Scientist: How does a nanobody grip a site where greasy helical side chains lie beside serines, an aspartate and a glutamine? It has to cover the nonpolar surface without leaving polar groups short of partners.

The target is an anti-sigma factor antagonist from Phycisphaerae: MQNPAKGLRISSAVREGGPVVRVSGEVDLRTSPQMRDALLRVAGKTPKRLIVDLSDVSYMDSSGVGTLVEIKRLVERSGGRLVLVGLQPRVRSVFEVTQLDRFFDIAKDINDATHL

The starting nanobody, numbered sequentially along its chain, is: QVQLVESGGGLVQTGDSLRLSCAASGRTLSGYLVGWFRQAPGKERELVAAILWIIGKAYYADFAKGRFTISRDNAKNMLYLRMSSLKPEDTAVYYCAAGTGLLFRKDPSKVDYWGQGTQVTVSS

Predicted starting complex, target first:
């Protein structure tokens, strides 16, 4: 039996605070198109709040960050808000080093995200 | 693949300004940090400045702050470095570079693509 394929595992559900897209795995140049496509489908419904749960994302490079910037711009253009939750320490460091931690709305978890 | 081609180097005088250009081809840069490194004779290659392509946010080495400006033209797929108040210590080969790693850590091993370099010489 082969190990699970490299790539992202992505699921979505609507919760009381709006749609939640959960991303698991490593986000890099090879995998960020998967995340982009999934987020675009949800953003296309013009939600007032789109929550991206990154709690199972163990790695993210500038391609992943760039994708999130793109989605944030789209959601905000239609009057909504993008909220990121569950940043692991290594991923949070990427946001801090690039000084994009202030650019994004970031909450500890989904419950906190519903108050943004 | 990304191909990077620098131009605009040359011999200038102390105090002059010079603009370097880097033409990128092969694929979009929207997921990349793209920037400039330099290498003076006998020294290690060091970061000058980088830009997160999708939003245009710039990051500078301490020696470059206030004198150098990095910018990009998304439509033309061009990266620029405007250098002003040039000093002899700025003499180096300047390289265009692209990657998805953290170029701010001044770690050239994290660069995915290099240009061939352009010489800048600043005379007294």
């Amino acid at each position: 039996m082969q190990n699970p394929a490299k790539g992202l595992r992505i699921s979505s559900a609507v919760r009381e605070g709006g749609p939640v897209v959960r991303v698991s795995g490593e986000v890099d140049l090879r995998t960020s198109p998967q995340m982009r496509d999934a987020l675009l489908r949800v953003a296309g419904k013009t939600p007032k709040r789109l929550i991206v749960d990154l709690s199972d994302v163990s790695y993210m490079d500038s391609s992943g960050v760039g994708t999130l910037v793109e989605i944030k711009r789209l959601v905000e253009r239609s009057g909504g808000r993008l909220v990121l939750v569950g940043l692991q320490p290594r991923v949070r460091s990427v946001f801090e080093v690039t000084q994009l931690d202030r650019f994004f709305d970031i909450a500890k978890d989904i419950n906190d995200a519903t108050h943004l | 693949q990304v191909q990077l081609v620098e131009s605009g180097g040359g011999l200038v005088q102390t105090g002059d300004s010079l603009r370097l250009s880097c033409a990128a081809s092969g694929r979009t840069l929207s997921g990349y940090l793209v920037g400039w490194f330099r290498q003076a004779p006998g020294k290690e290659r060091e970061l000058v400045a980088a830009i997160l392509w999708i939003i245009g946010k710039a990051y500078y080495a301490d020696f470059a702050k206030g004198r150098f400006t990095i910018s990009r033209d998304n439509a033309k797929n061009m990266l620029y470095l405007r250098m002003s108040s040039l000093k002899p210590e700025d003499t180096a080969v300047y390289y265009c570079a692209a990657g998805t790693g953290l170029l701010f850590r001044k770690d050239p091993s994290k660069v995915d693509y290099w240009g061939q370099g352009t010489q800048v010489t600043v005379s007294s």

Colleague: The target and binder complexes are models, so every binding outcome is a prediction rather than a measurement.

Scientist: What about alanine in place of the binder's Thr100, in CDR3? Threonine touches target Leu29 and Asp61, and hydrogen-bonds to Asp61 and, through its backbone, Ser62.

Colleague: That is predicted to be harmful. The variant has no reliable pose, but losing the hydroxyl that pairs with Asp61 is a plausible cause.

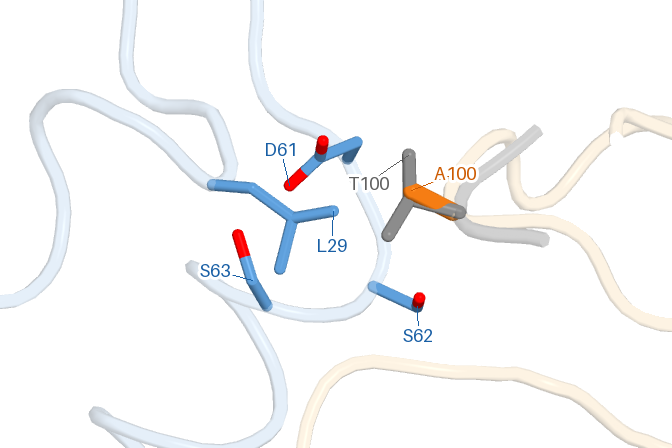
Alanine in place of Thr100 beside target Leu29, Asp61, Ser62 and Ser63, with the old side chain gray, the new one orange and target residues blue. Dashes in these pictures mark polar contacts in a single prediction; a bond that most other predictions lack is treated as absent in the text.

Scientist: And alanine in place of the binder's Leu102, which rests against target Val94?

Colleague: Predicted affinity is lower. The placement is uncertain, though a methyl group probably covers too little of that nonpolar surface.

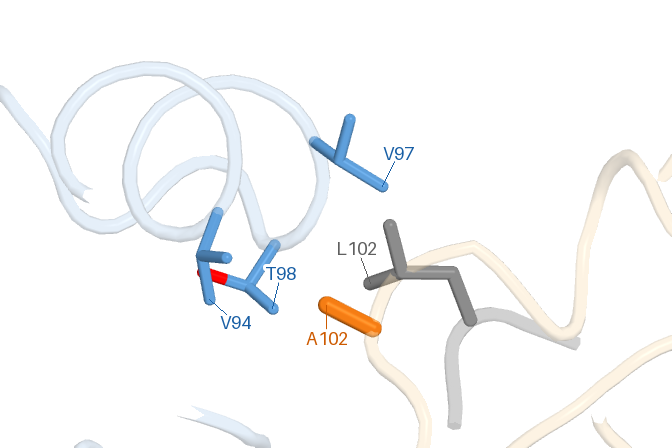
Alanine in place of Leu102, near target Val94, Val97 and Thr98.

Scientist: Suppose alanine in place of Thr100 comes with aspartate in place of Ile55, a CDR2 residue touching target Val69 and Leu100.

Colleague: A large predicted loss, with no dependable pose. It exceeds the loss from alanine alone, suggesting that a charge against those hydrophobic residues adds a penalty.

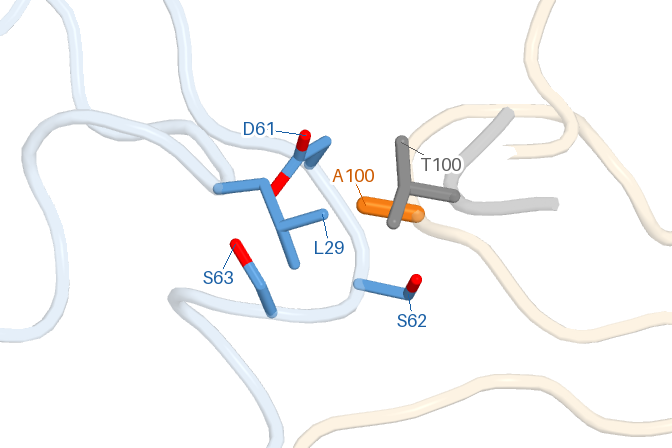
Alanine in place of Thr100, with target Leu29, Asp61, Ser62 and Ser63.

Scientist: What about tyrosine in place of Ile55, facing the same Val69 and Leu100?

Colleague: The modelled interface deteriorates. No convincing pose emerges, and the rigid ring may be too bulky there.

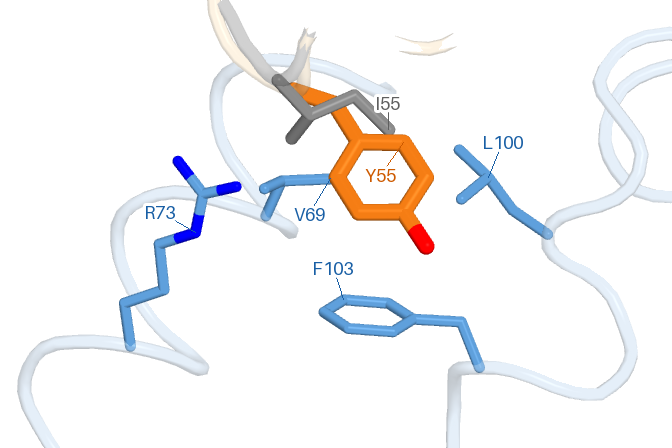
Tyrosine in place of Ile55, near target Val69, Arg73, Leu100 and Phe103.

Scientist: And leucine in place of Ile55?

Colleague: That is predicted to be helpful, and the variant becomes the parent sequence. Leucine keeps target Val69 and meets Phe103 instead of Leu100. It is the same size but branches farther from the backbone, which seems to suit this patch.

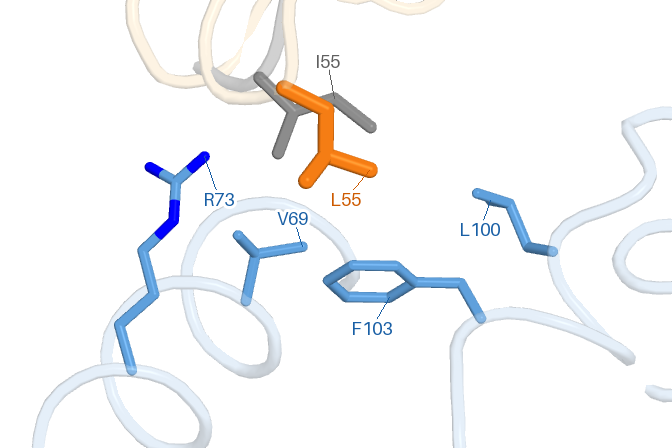
Leucine in place of Ile55, near target Val69, Arg73, Leu100 and Phe103.

Scientist: In CDR1, take leucine in place of Gly31 with arginine in place of Leu33. The glycine backbone hydrogen-bonds to target Ser62 and Ser63, while Leu33 only grazes Ser62.

Colleague: Predicted affinity is much lower, and the binding position is unresolved. Either larger residue could crowd the serines, so neither can be singled out.

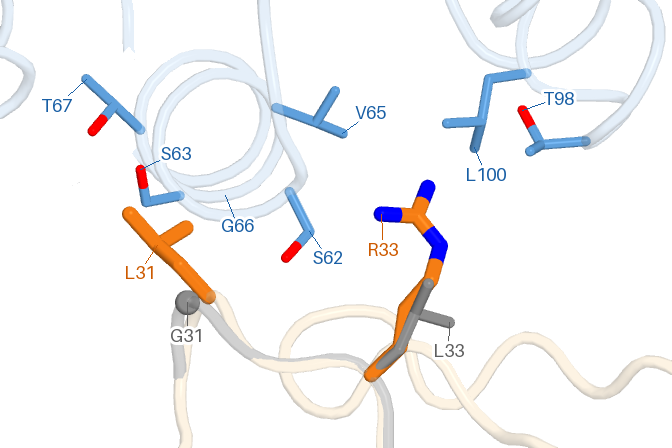
Leucine in place of Gly31 and arginine in place of Leu33, laid onto the parent's pose near target Ser62, Ser63, Val65 and Gly66.

Scientist: What about just alanine in place of Gly31, beside those serines?

Colleague: A large predicted gain, so alanine joins Leu55 in the parent sequence. The backbone hydrogen bonds remain, and the new methyl nestles against target Ser63. It probably fills a small gap and may also steady the loop.

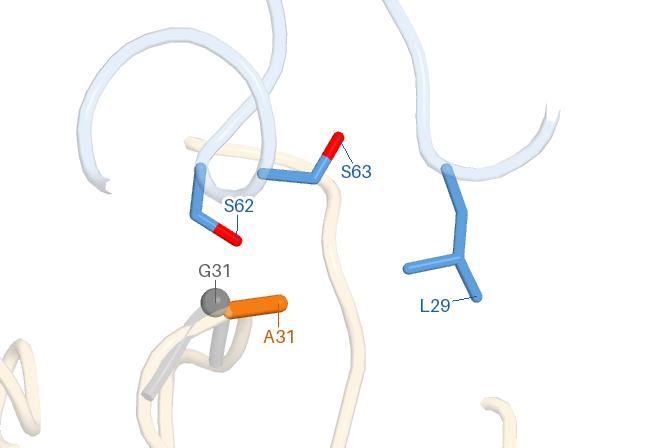
Alanine in place of Gly31, with target Leu29, Ser62 and Ser63.

Scientist: How does phenylalanine fare in place of Thr100, which still bonds to target Asp61 and Ser62?

Colleague: The modelled interface deteriorates sharply, leaving no trustworthy pose. Like alanine, phenylalanine offers Asp61 no hydroxyl, and its bulk may also displace the backbone from Ser62.

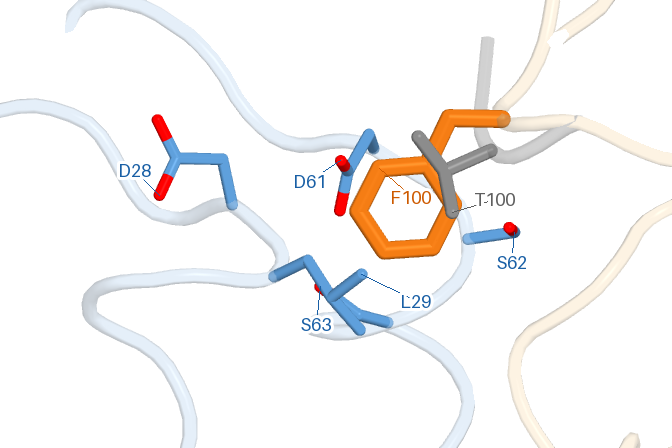
Phenylalanine in place of Thr100, laid onto the parent's pose near target Asp28, Leu29, Asp61, Ser62 and Ser63.

Scientist: And arginine in place of the binder's Lys106, which has no persistent target contact?

Colleague: It is predicted to be harmless, with no real gain, so the parent sequence keeps lysine. Arginine preserves the charge and likewise finds no lasting partner.

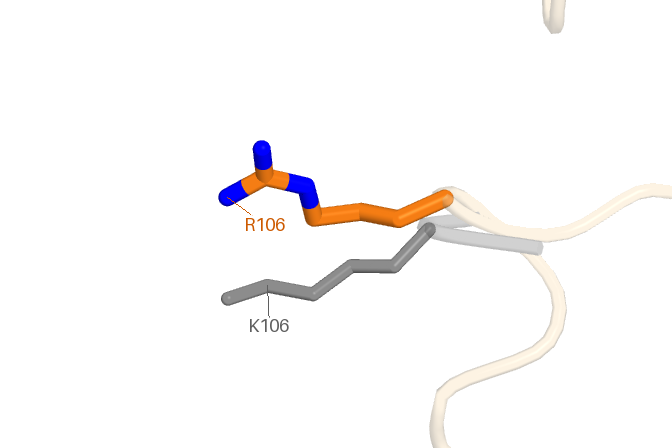
Arginine in place of Lys106, with no target residue close enough to be drawn.

Scientist: What about phenylalanine in place of Leu55, which lies against target Val69 and Phe103?

Colleague: That is predicted to be very harmful, and the pose is uncertain. Taken with tyrosine, it suggests that this spot suits a branched aliphatic chain better than a ring.

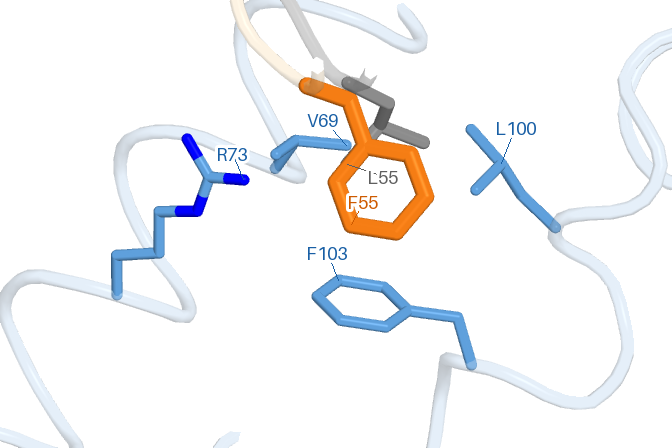
Phenylalanine in place of Leu55, near target Val69, Arg73, Leu100 and Phe103.

Scientist: Consider phenylalanine in place of Leu33 with leucine in place of Ile54. Leu33 brushes target Ser62, while Ile54 touches Gly66 and Val69 and bonds to Arg73 through its backbone.

Colleague: A large predicted loss, without a settled pose. The ring or the shifted branch could spoil the fit, but the paired edits cannot be separated.

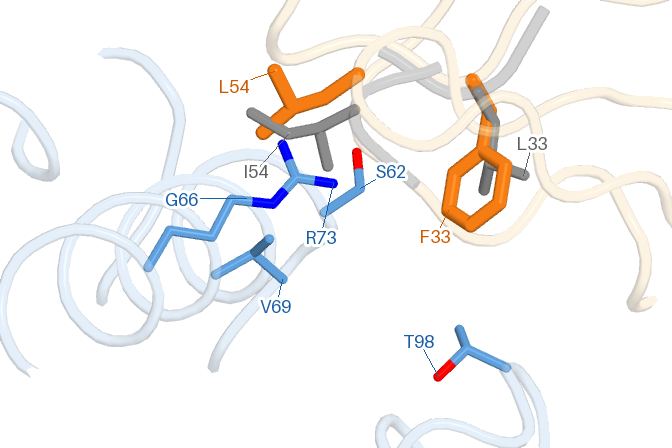
Phenylalanine in place of Leu33 and leucine in place of Ile54, near target Ser62, Gly66, Val69, Arg73 and Thr98.

Scientist: Then asparagine in place of Ala31, with leucine in place of Arg105? Ala31 holds target Ser62 and Ser63, and Arg105 skims Val97.

Colleague: Predicted affinity falls steeply. Asn31 touches target Leu29 and Ser63 and keeps the Ser62 bond, but loses the backbone bond to Ser63. Leu105 meets target Val97 and Thr98.

Elsewhere, binder Leu102 trades target Leu100 for Thr98, Leu103 leaves Val94, Leu52 gains Leu100, and Lys106 reaches Val97. The lost bond and rearranged CDR3 may outweigh the added packing, though neither edit is isolated.

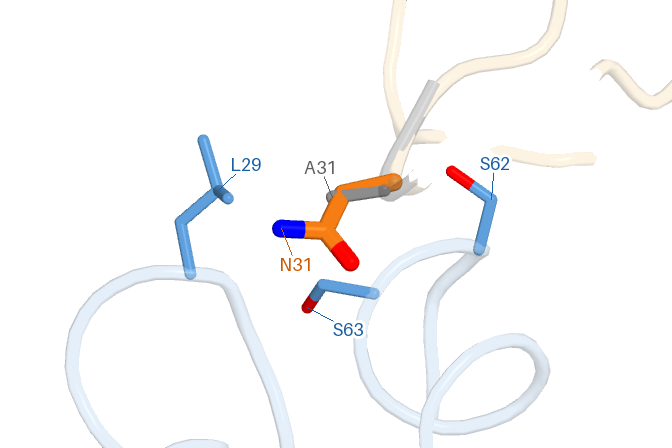
Asparagine in place of Ala31, with target Leu29, Ser62 and Ser63.

Scientist: What about aspartate in place of Gly101, with alanine in place of Pro108? Gly101 hardly reaches the target's Tyr59, and Pro108 has no regular contact.

Colleague: The modelled interface improves, and both edits enter the parent sequence. Asp101 hydrogen-bonds to the target's Tyr59, Ala108 stays clear, and binder Leu102 loses target Leu100. A carboxylate suits a tyrosine hydroxyl, but replacing proline could also help by changing the loop.

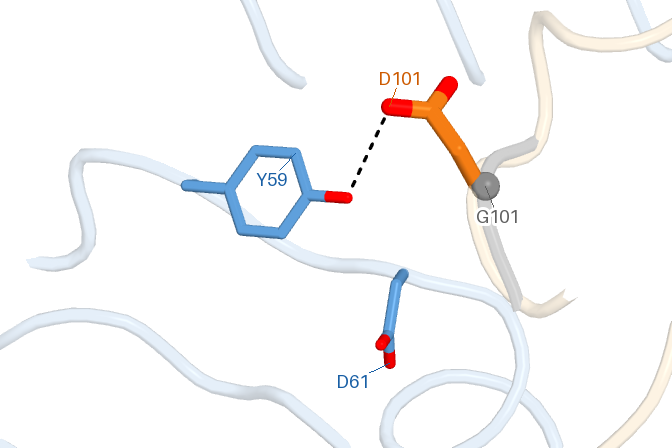
Aspartate in place of Gly101, with target Tyr59 and Asp61.

Scientist: The binder has its own Tyr59, which lies against target Thr98 and hydrogen-bonds to its backbone. What does asparagine in place of Tyr59 do?

Colleague: Predicted affinity is lower. Asparagine keeps no stable target contact, presumably because it is too short.

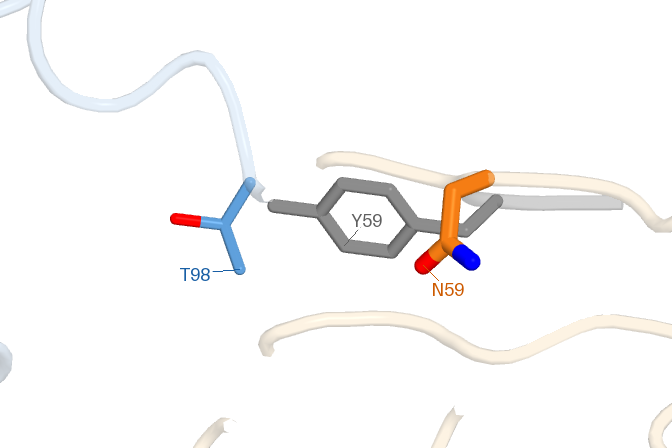
Asparagine in place of the binder's Tyr59, near target Thr98.

Scientist: And threonine in place of that Tyr59, again opposite target Thr98?

Colleague: Also a predicted loss, and the contact disappears. A hydroxyl apparently needs the ring to carry it far enough, and the ring supplies packing too.

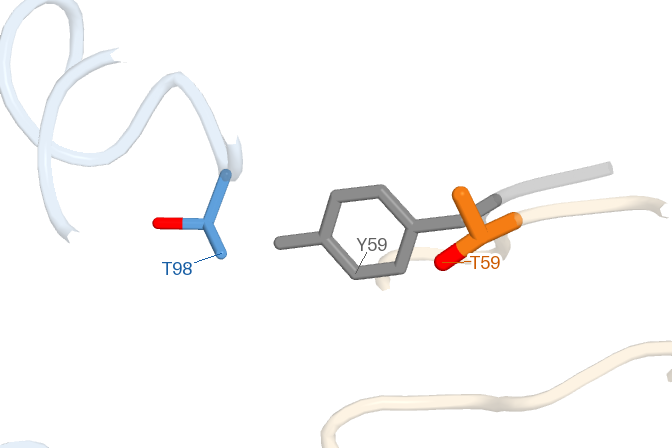
Threonine in place of the binder's Tyr59, near target Thr98.

Scientist: What about aspartate in place of Ile54, which touches target Gly66 and Val69 and has the backbone bond to Arg73?

Colleague: It is predicted to be harmful. Aspartate retains Gly66 and that bond but loses Val69, and no salt bridge to Arg73 appears. Binder Leu52 gains target Ser62, and Arg105 bonds to Val97's backbone, yet these seem not to repay the lost hydrophobic contact.

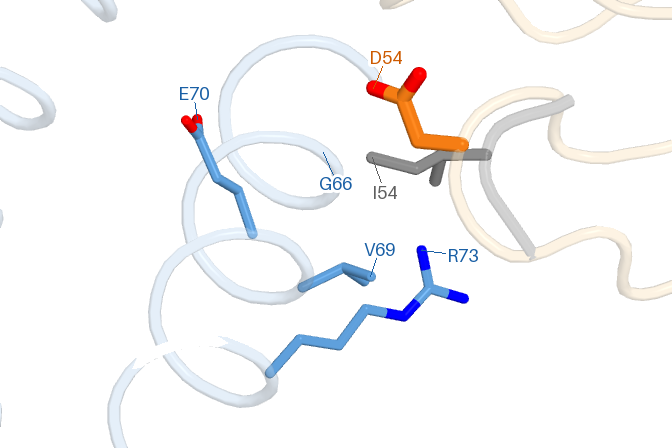
Aspartate in place of Ile54, near target Gly66, Val69, Glu70 and Arg73.

Scientist: Which design is best overall?

Colleague: The one carrying Ala31, Leu55, Asp101 and Ala108, which has a confidently modelled interface and much higher predicted affinity than the start.

Its sequence is: QVQLVESGGGLVQTGDSLRLSCAASGRTLSAYLVGWFRQAPGKERELVAAILWILGKAYYADFAKGRFTISRDNAKNMLYLRMSSLKPEDTAVYYCAAGTDLLFRKDASKVDYWGQGTQVTVSS

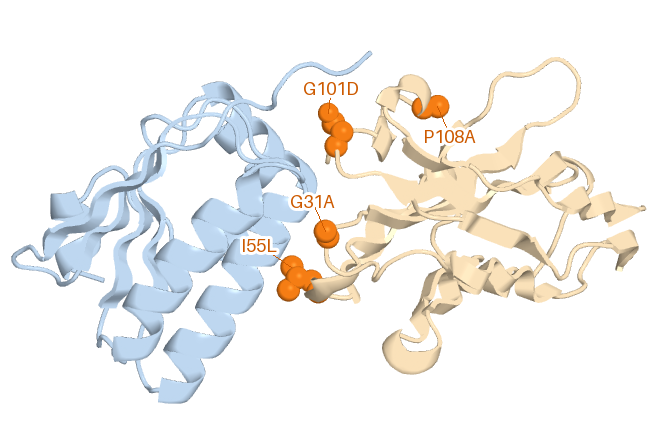
The whole final complex, with the target pale blue, the binder pale orange and the side chains that differ from the start as orange spheres.

Scientist: So what does this target want from a binder?

Colleague: At its polar edge, the predictions favor a small alanine at binder position 31 and threonine at 100, preserving backbone bonds to target Ser62 and Ser63 and a hydroxyl for Asp61. Aspartate at 101 can pair with the target's Tyr59, though its benefit is seen only alongside Ala108.

On the nonpolar surface, they favor branched aliphatic residues: Ile54 and Leu55 against target Val69, with Leu55 reaching Phe103, and Leu102 and Leu103 against Val94. The binder's Tyr59 supplies the long reach to target Thr98, while Lys57 bonds to Gln99 in the models, although no variant changes it.

They argue against rings at 55 or 100, negative charge at 54 or 55, and shorter side chains at 59, 100 or 102. Bulkier residues at 31 and 33 also look risky, although that evidence comes only from paired edits.